# Antibody variants against the UPF0147 protein EU530_00830

A tyrosine on a helix of the target, the UPF0147 protein EU530_00830, meets both chains of this antibody Fv. The site around it is largely polar and helical, with a short loop.

Target: MPRKTKKQISEEITETLEQANYLLDQISGDNSVPRNIRRVTGEATEAINNDEESPAVNASNAISLLDDLSQDPNCPLHTRTRIYQILSLLEQIKD

Starting Fv: VH: QVQLVQSGAEVKKPGASVKVSCKASGYTFTDDNIHWVRQAPGQGLEWMGYINLLISRAKYNEKFRGKATMTSDTSASTAYMELSSLRSDDTAVYYCARLGDGTFALAYWGQGTTVTVSS VL: DIVMTQSPSTLSASVGDRVTITCKASQDISKDLAWYQQKPGKAPKLLISDADKLESGVPSRFSGSGSGTEFTLTISSLQPDDFATYFCQQYFRHPLTFGQGTKLEIK

Predicted structure:
């Protein structure tokens, strides 16, 4: 398989983070979601947008928050589905 | 009863700026994102972006990055969209909108703000 | 960007007709699709969310179907109040995108 360039990898990371931001914003901006879950998703959004760390460190920090949230018994099914989608995206991010 | 009430029509000259307001009522303002959608005369709908009011951070359709700036004033329960360096092709109706409860579709819409850019 | 393509662009029909409007997505969007109705000078009104969920207060003659890349809006018996432009919209992926619209004209 042809190897990806540094530019292609950077563009894929950018696109992946943009979709992750969107899915996180869907949860935090949904008033049918319990407030504590919305707050943690906001923290995950801030983690992935941290300019002081690499994308992989940011993704790792956000994954930790979201893993805890996905195991919360008060997490609605539709929200849990979105969390799994976000986790799948963030796991693609490697430095 | 969720309401989004927008500021009135604006007539501007090319090169000017305009700031459209969207005042929310009937819910906790920071509990939902505010989206912005434009419609040029006789044209379809075009999604411009949203502001996440929980963390006060906007995300833009790339087409409008640099043209539009989305902000908020939580104490006034009001979202804003500013358009800079206006051109005649910025003439459109601008809507604010909010998701419906339990859906990611846009259920609540402002009445629209007509911005006309002419010499 | 996910391109949403509606057909037809303009549709003329009579009161009582069954009308179907099609929306095609350029990639799989699951069921993350909404239908809006817009009358001249008014904001869009949400009719259907999640491809097939009728919104509260919308007449039952409106229905939606589809998943993946093909979706339909059906009006089972067209009424004079249904004269409007209809838009589909995906919310599966950033950036959110609308179809170009279908103008429904009542004969």
């Amino acid at each position: 398989m042809p190897r990806k360039t540094k530019k292609q990898i950077s563009e894929e990371i950018t696109e992946t983070l943009e979709q992750a931001n969107y899915l996180l914003d869907q949860i935090s901006g949904d008033n049918s979601v319990p407030r504590n879950i919305r707050r943690v998703t906001g923290e995950a959004t801030e983690a992935i947008n941290n300019d002081e760390e690499s994308p992989a460190v940011n993704a790792s920090n956000a994954i930790s928050l979201l893993d805890d949230l996905s195991q919360d018994p008060n997490c609605p099914l539709h929200t849990r589905t979105r969390i799994y989608q976000i986790l799948s995206l963030l796991e693609q991010i490697k430095d | 009863q969720v309401q989004l009430v927008q500021s009135g029509a604006e007539v501007k000259k090319p090169g000017a700026s305009v700031k459209v307001s969207c005042k929310a009522s009937g819910y906790t303002f920071t509990d939902d994102n505010i989206h912005w959608v434009r419609q040029a005369p006789g044209q379809g709908l075009e999604w411009m972006g949203y502001i996440n009011l929980l963390i006060s951070r906007a995300k833009y359709n790339e087409k409008f990055r640099g043209k539009a700036t989305m902000t908020s004033d939580t104490s006034a329960s009001t979202a804003y969209m500013e358009l800079s360096s206006l051109r005649s092709d910025d003439t459109a109706v601008y809507y604010c909108a909010r998701l419906g409860d339990g859906t990611f579709a846009l259920a609540y819409w402002g009445q629209g703000t007509t911005v006309t850019v002419s010499s | 960007d996910i391109v949403m393509t509606q057909s037809p662009s303009t549709l003329s029909a009579s009161v009582g007709d069954r009308v179907t409007i099609t929306c095609k997505a350029s990639q799989d969007i699951s069921k993350d699709l909404a239908w809006y109705q817009q009358k001249p000078g008014k904001a869009p009104k949400l009719l259907i969310s999640d491809a097939d969920k009728l919104e509260s207060g919308v007449p039952s003659r409106f229905s939606g179907s589809g998943s993946g890349t093909e979706f339909t809006l059906t009006i089972s018996s067209l009424q004079p109040d249904d004269f409007a432009t209809y838009f589909c919209q995906q919310y599966f992926r950033h950036p959110l995108t609308f179809g170009q619209g279908t103008k429904l004209e009542i004969k």

The structures and the effects on binding are all computational predictions, and none has been measured experimentally. Numbering is sequential along each chain and follows no antibody scheme.

The tyrosine, target Y22, initially lies against heavy Y50 and light H94 and L96. Heavy Y50 also hydrogen-bonds to target D25, while heavy D31 pairs with target R38. Each mutant is built on and compared with the reference, the best design so far.

## Mutant 1: heavy G102N

Heavy G102, in CDR-H3, has no stable contact with the target. With asparagine there, the Fv is expected to be a weaker binder, so glycine stays. The asparagine does hydrogen-bond to target S32, but the loop may need glycine's flexibility or small size more.

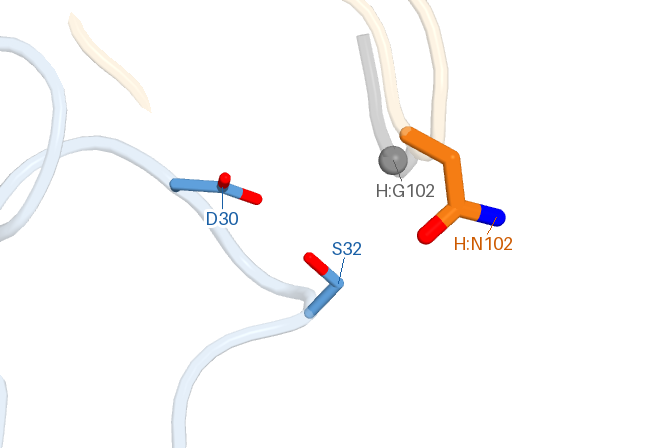
Heavy G102N, with the old residue in gray, the new in orange, and target D30 and S32 in blue. Here and below, any dashes link polar atoms that lie close in one sampled model; the text follows the consensus of the predictions, so the two can differ.

## Mutant 2: heavy D31E and Y50L

Heavy D31 in CDR-H1 holds target R38 through a salt bridge, packing and a backbone hydrogen bond, while heavy Y50 in CDR-H2 spans target Y22 and D25. With this pair of replacements the Fv is far less likely to bind, by the model, and both are dropped. The mutant cannot be placed reliably on the target, so there are no new contacts to read, and neither replacement can be singled out.

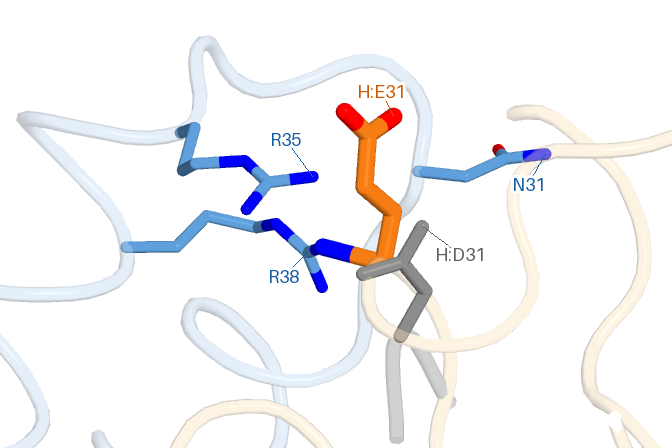
Heavy D31E with target N31, R35 and R38.

## Mutant 3: light H94P

In CDR-L3, light H94 rests against target E18 and Y22, and its backbone hydrogen-bonds to target Q19. The proline mutant is expected to be a stronger binder and becomes the reference. Proline, which has no backbone NH, keeps only the Y22 contact. A nonpolar side chain may suit that aromatic ring better than histidine does.

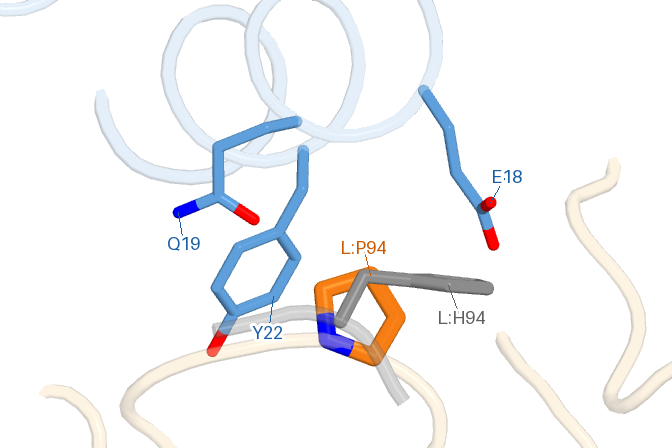
Light H94P with target E18, Q19 and Y22.

## Mutant 4: light D32R

Light D32 in CDR-L1 pairs with target R82 in the starting model but has no consistent partner in the reference. Reversing its charge leaves predicted binding about the same, and aspartate stays. The arginine sits near the equally positive R82, apparently at little cost, perhaps because solvent screens the charges.

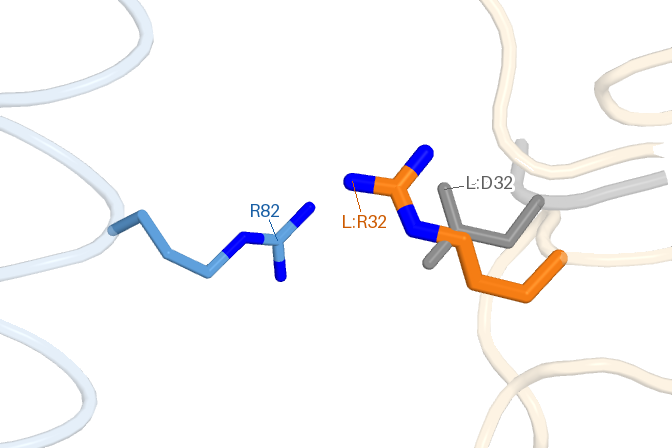
Light D32R with target R82.

## Mutant 5: heavy D32Y

Heavy D32, in CDR-H1, touches target N31 and hydrogen-bonds to it. By the model, tyrosine makes the Fv less likely to bind, and it is not kept. The ring still touches N31, but the hydrogen bond disappears, as does one from heavy D101. Packing probably cannot make up for the loss of both polar partners to this amide.

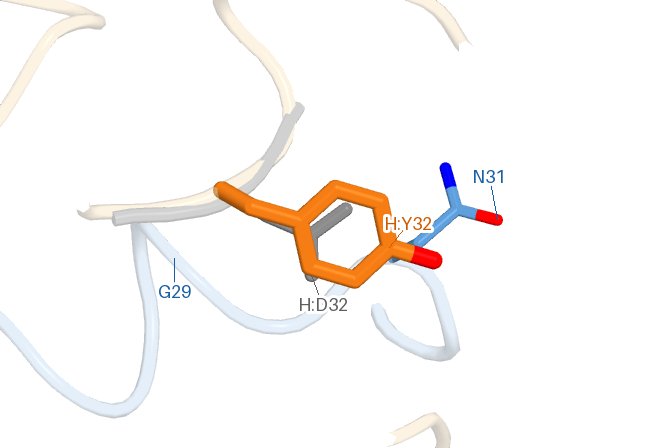
Heavy D32Y with target G29 and N31.

## Mutant 6: light D32K

Light D32, still without a regular partner, now becomes lysine. The mutant is expected to bind about as well as the reference, which stands. Lysine makes no lasting contact either. Elsewhere, heavy D31 meets target N31 and light P94 meets target E18, with no evident benefit.

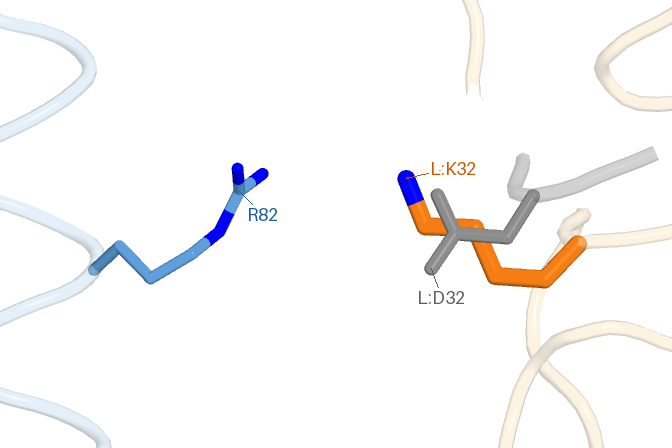
Light D32K with target R82.

## Mutant 7: light P94I

Isoleucine replaces the light-chain proline lying against target Y22. The model finds binding about equally likely, so proline remains. Isoleucine reaches both target E18 and Y22, and its similar showing suggests that proline's rigid ring is not essential.

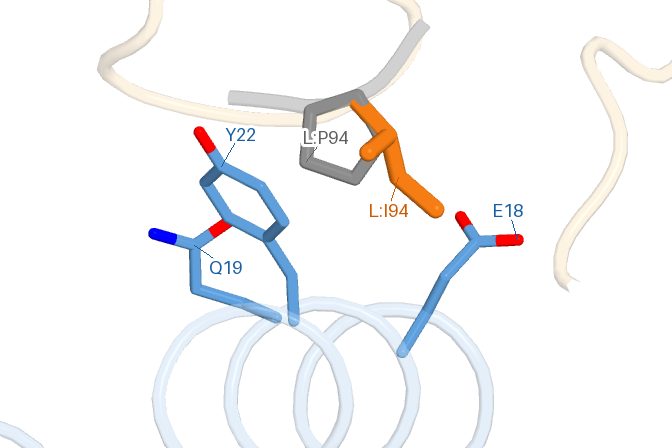
Light P94I with target E18, Q19 and Y22.

## Mutant 8: heavy D101L

Heavy D101 in CDR-H3 hydrogen-bonds to target N31. The leucine mutant is expected to be neither stronger nor weaker and is set aside. Leucine leans on N31 instead, so this particular hydrogen bond seems dispensable.

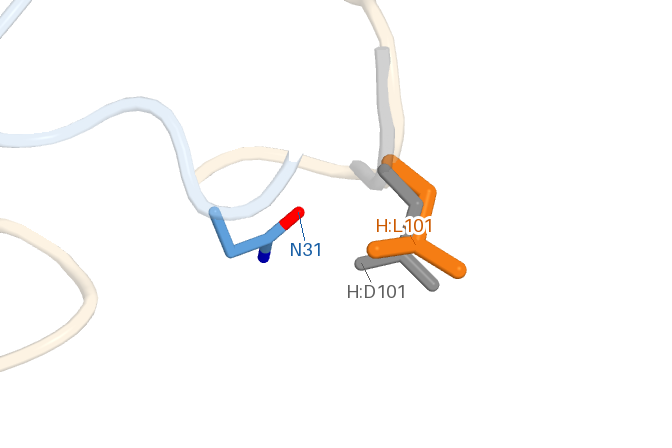
Heavy D101L with target N31.

## Mutant 9: heavy L54K and light P94H

Heavy L54 in CDR-H2 lies against target R38, and light P94 against target Y22. Introducing lysine and restoring histidine is expected to give a much weaker binder, so the reference holds.

Lysine puts a positive charge beside R38. Heavy I55 loses target G42 and T45, and heavy D31 loses a salt bridge to target R35. Histidine keeps Y22 and regains the backbone bond to target Q19, while heavy D31 and F104 pick up target N31 and H78, respectively. Mutant 3 suggests that histidine accounts for some of the loss, and charge repulsion plausibly adds to it.

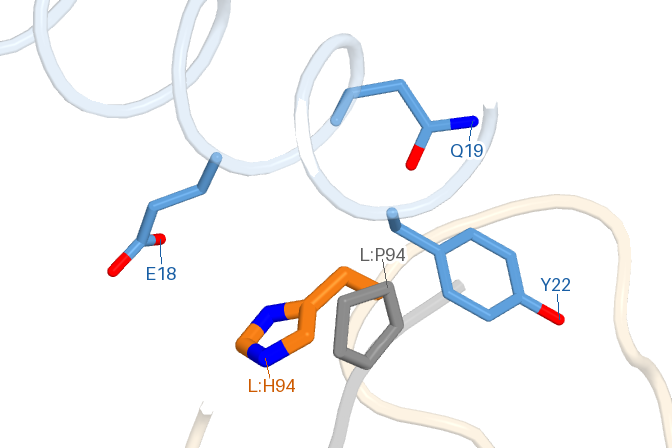
Light P94H with target E18, Q19 and Y22.

## Mutant 10: heavy L99A

Heavy L99 in CDR-H3 only grazes target G29. Trimmed to alanine, it gives an Fv more likely to bind, by the model, and this is the new reference. Alanine makes no persistent contact, but the backbone of heavy G102 gains a hydrogen bond to target D30. Removing bulk may let CDR-H3 settle against the target loop.

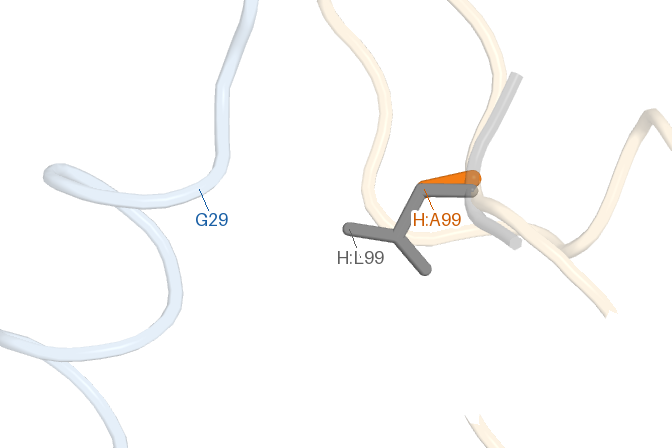
Heavy L99A with target G29.

## Mutant 11: light P94L

Light P94, still against target Y22, becomes leucine. Expected binding hardly changes, and proline is retained. Leucine preserves the Y22 contact, consistent with a general fit for aliphatic residues here. Heavy D31 and D32 gain hydrogen bonds to target N31, while light R93 leaves target Q19.

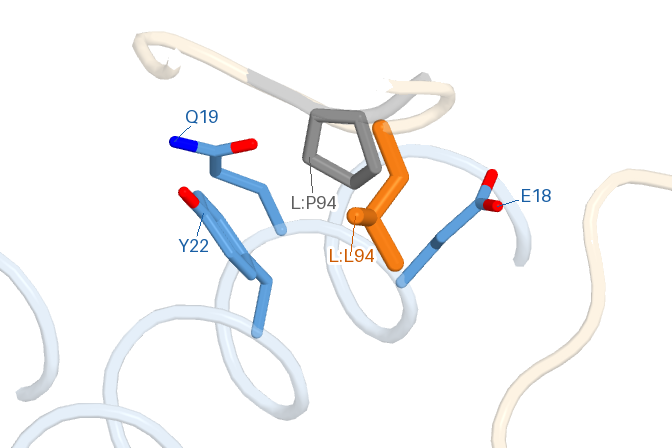
Light P94L with target E18, Q19 and Y22.

## Mutant 12: heavy T28V and light L96V

Heavy T28 in CDR-H1 hydrogen-bonds to target R35, and light L96 in CDR-L3 touches target Y22. With two valines, the Fv is about as likely to bind, by the model, and neither is carried forward. Heavy V28, lacking a hydroxyl, merely brushes R35, while light V96 still reaches Y22. Both replacements may be tolerated, or their effects may cancel.

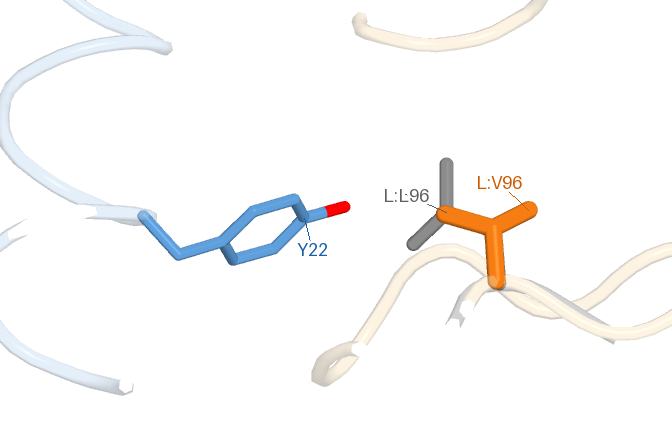
Light L96V with target Y22.

## Mutant 13: heavy R57N

Heavy R57 in CDR-H2 rests on target N49. Asparagine is expected to give a comparable binder, leaving the reference unchanged. The shorter side chain loses that contact, which presumably contributes little.

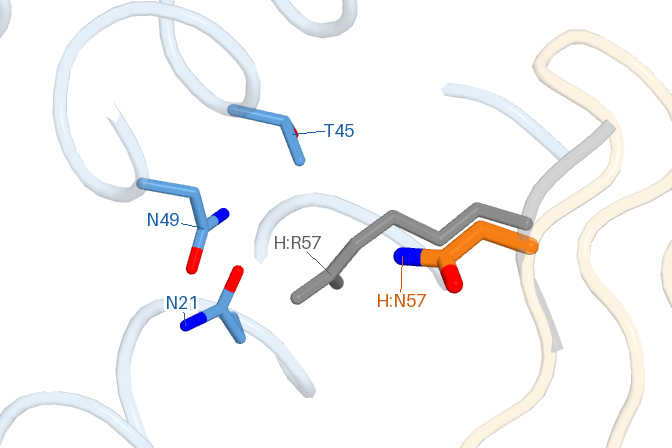
Heavy R57N with target N21, T45 and N49.

## Mutant 14: heavy N33V and L54S

Heavy N33 in CDR-H1 hydrogen-bonds to the backbone of target D25, and heavy L54 lies against target S28 and R38. Together, valine and serine are expected to make a stronger binder, and both enter the reference.

Valine lightly touches target D25, Q26 and G29, while serine has no regular partner. Heavy H35 gains a hydrogen bond to target Q26, and heavy F104 reaches target L23. Against that, heavy I55 loses target T45, and heavy D101 approaches the like charge of target D30. The interface may be seating itself better overall, though neither replacement can take the credit alone.

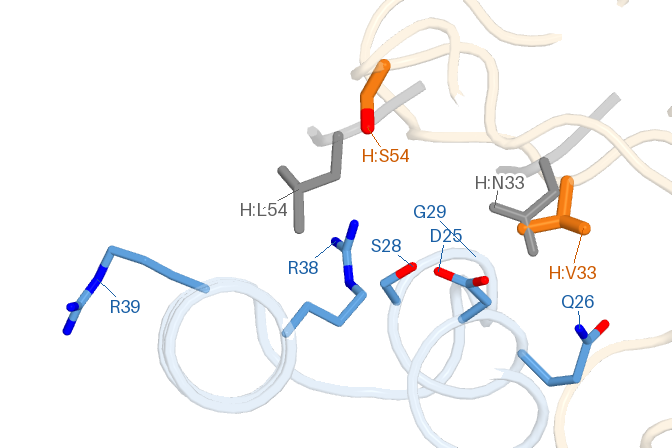
Heavy N33V and L54S with target D25, Q26, S28, G29, R38 and R39.

## Mutant 15: heavy Y50R and R98L

Heavy Y50 lies across target Y22 and D25, hydrogen-bonding to the latter, while heavy R98 in CDR-H3 just skims target G29 and N31. The model makes this mutant far less likely to bind, and it is discarded.

Heavy R50 keeps both neighbors and forms a salt bridge with D25. Heavy V33 and R57 gain packing with target D25 and N49, respectively, and light R93 loses target Q19. These contacts do not explain so large a drop. Losing the aromatic ring could matter, as could losing support from R98 at the base of CDR-H3.

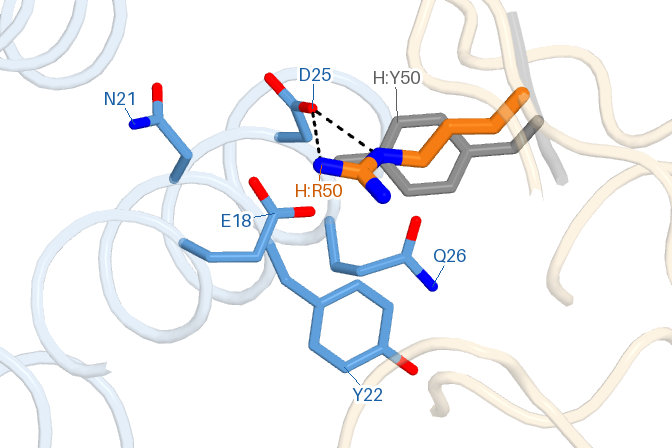
Heavy Y50R with target E18, N21, Y22, D25 and Q26.

## The resulting design and what the target favors

The best design is mutant 14, carrying light H94P and heavy N33V, L54S and L99A. It is expected to be a much stronger binder than the start, and its interface is modeled with confidence.

Final Fv: VH: QVQLVQSGAEVKKPGASVKVSCKASGYTFTDDVIHWVRQAPGQGLEWMGYINLSISRAKYNEKFRGKATMTSDTSASTAYMELSSLRSDDTAVYYCARAGDGTFALAYWGQGTTVTVSS VL: DIVMTQSPSTLSASVGDRVTITCKASQDISKDLAWYQQKPGKAPKLLISDADKLESGVPSRFSGSGSGTEFTLTISSLQPDDFATYFCQQYFRPPLTFGQGTKLEIK

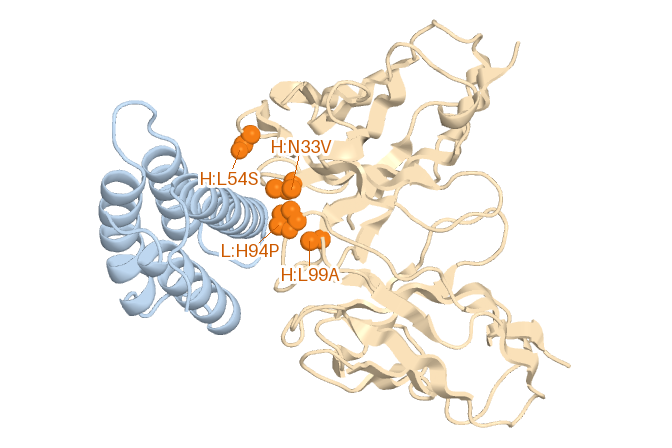
The final complex, with the target pale blue, the Fv pale orange, and side chains that differ from the start as orange spheres.

The predictions favor surrounding target Y22 with aromatic residues at heavy 50 and 104 and aliphatic ones at light 94 and 96. At light 94, proline, isoleucine and leucine serve about equally. Polar contacts frame this core: heavy Y50 and R57 meet target D25, heavy H35 meets target Q26, heavy N52 meets target S28, and heavy D31 meets target R38. Light D32 pairs with target R82 in the final model, although reversing its charge in an earlier reference makes little predicted difference.

Near the target loop, the models prefer small residues, alanine at heavy 99 and glycine at heavy 102, and aspartate over tyrosine at heavy 32. They also favor valine at heavy 33 together with serine at heavy 54. They argue against histidine at light 94 and, on the less certain evidence of paired replacements, against a positive charge beside target R38 or giving up heavy Y50.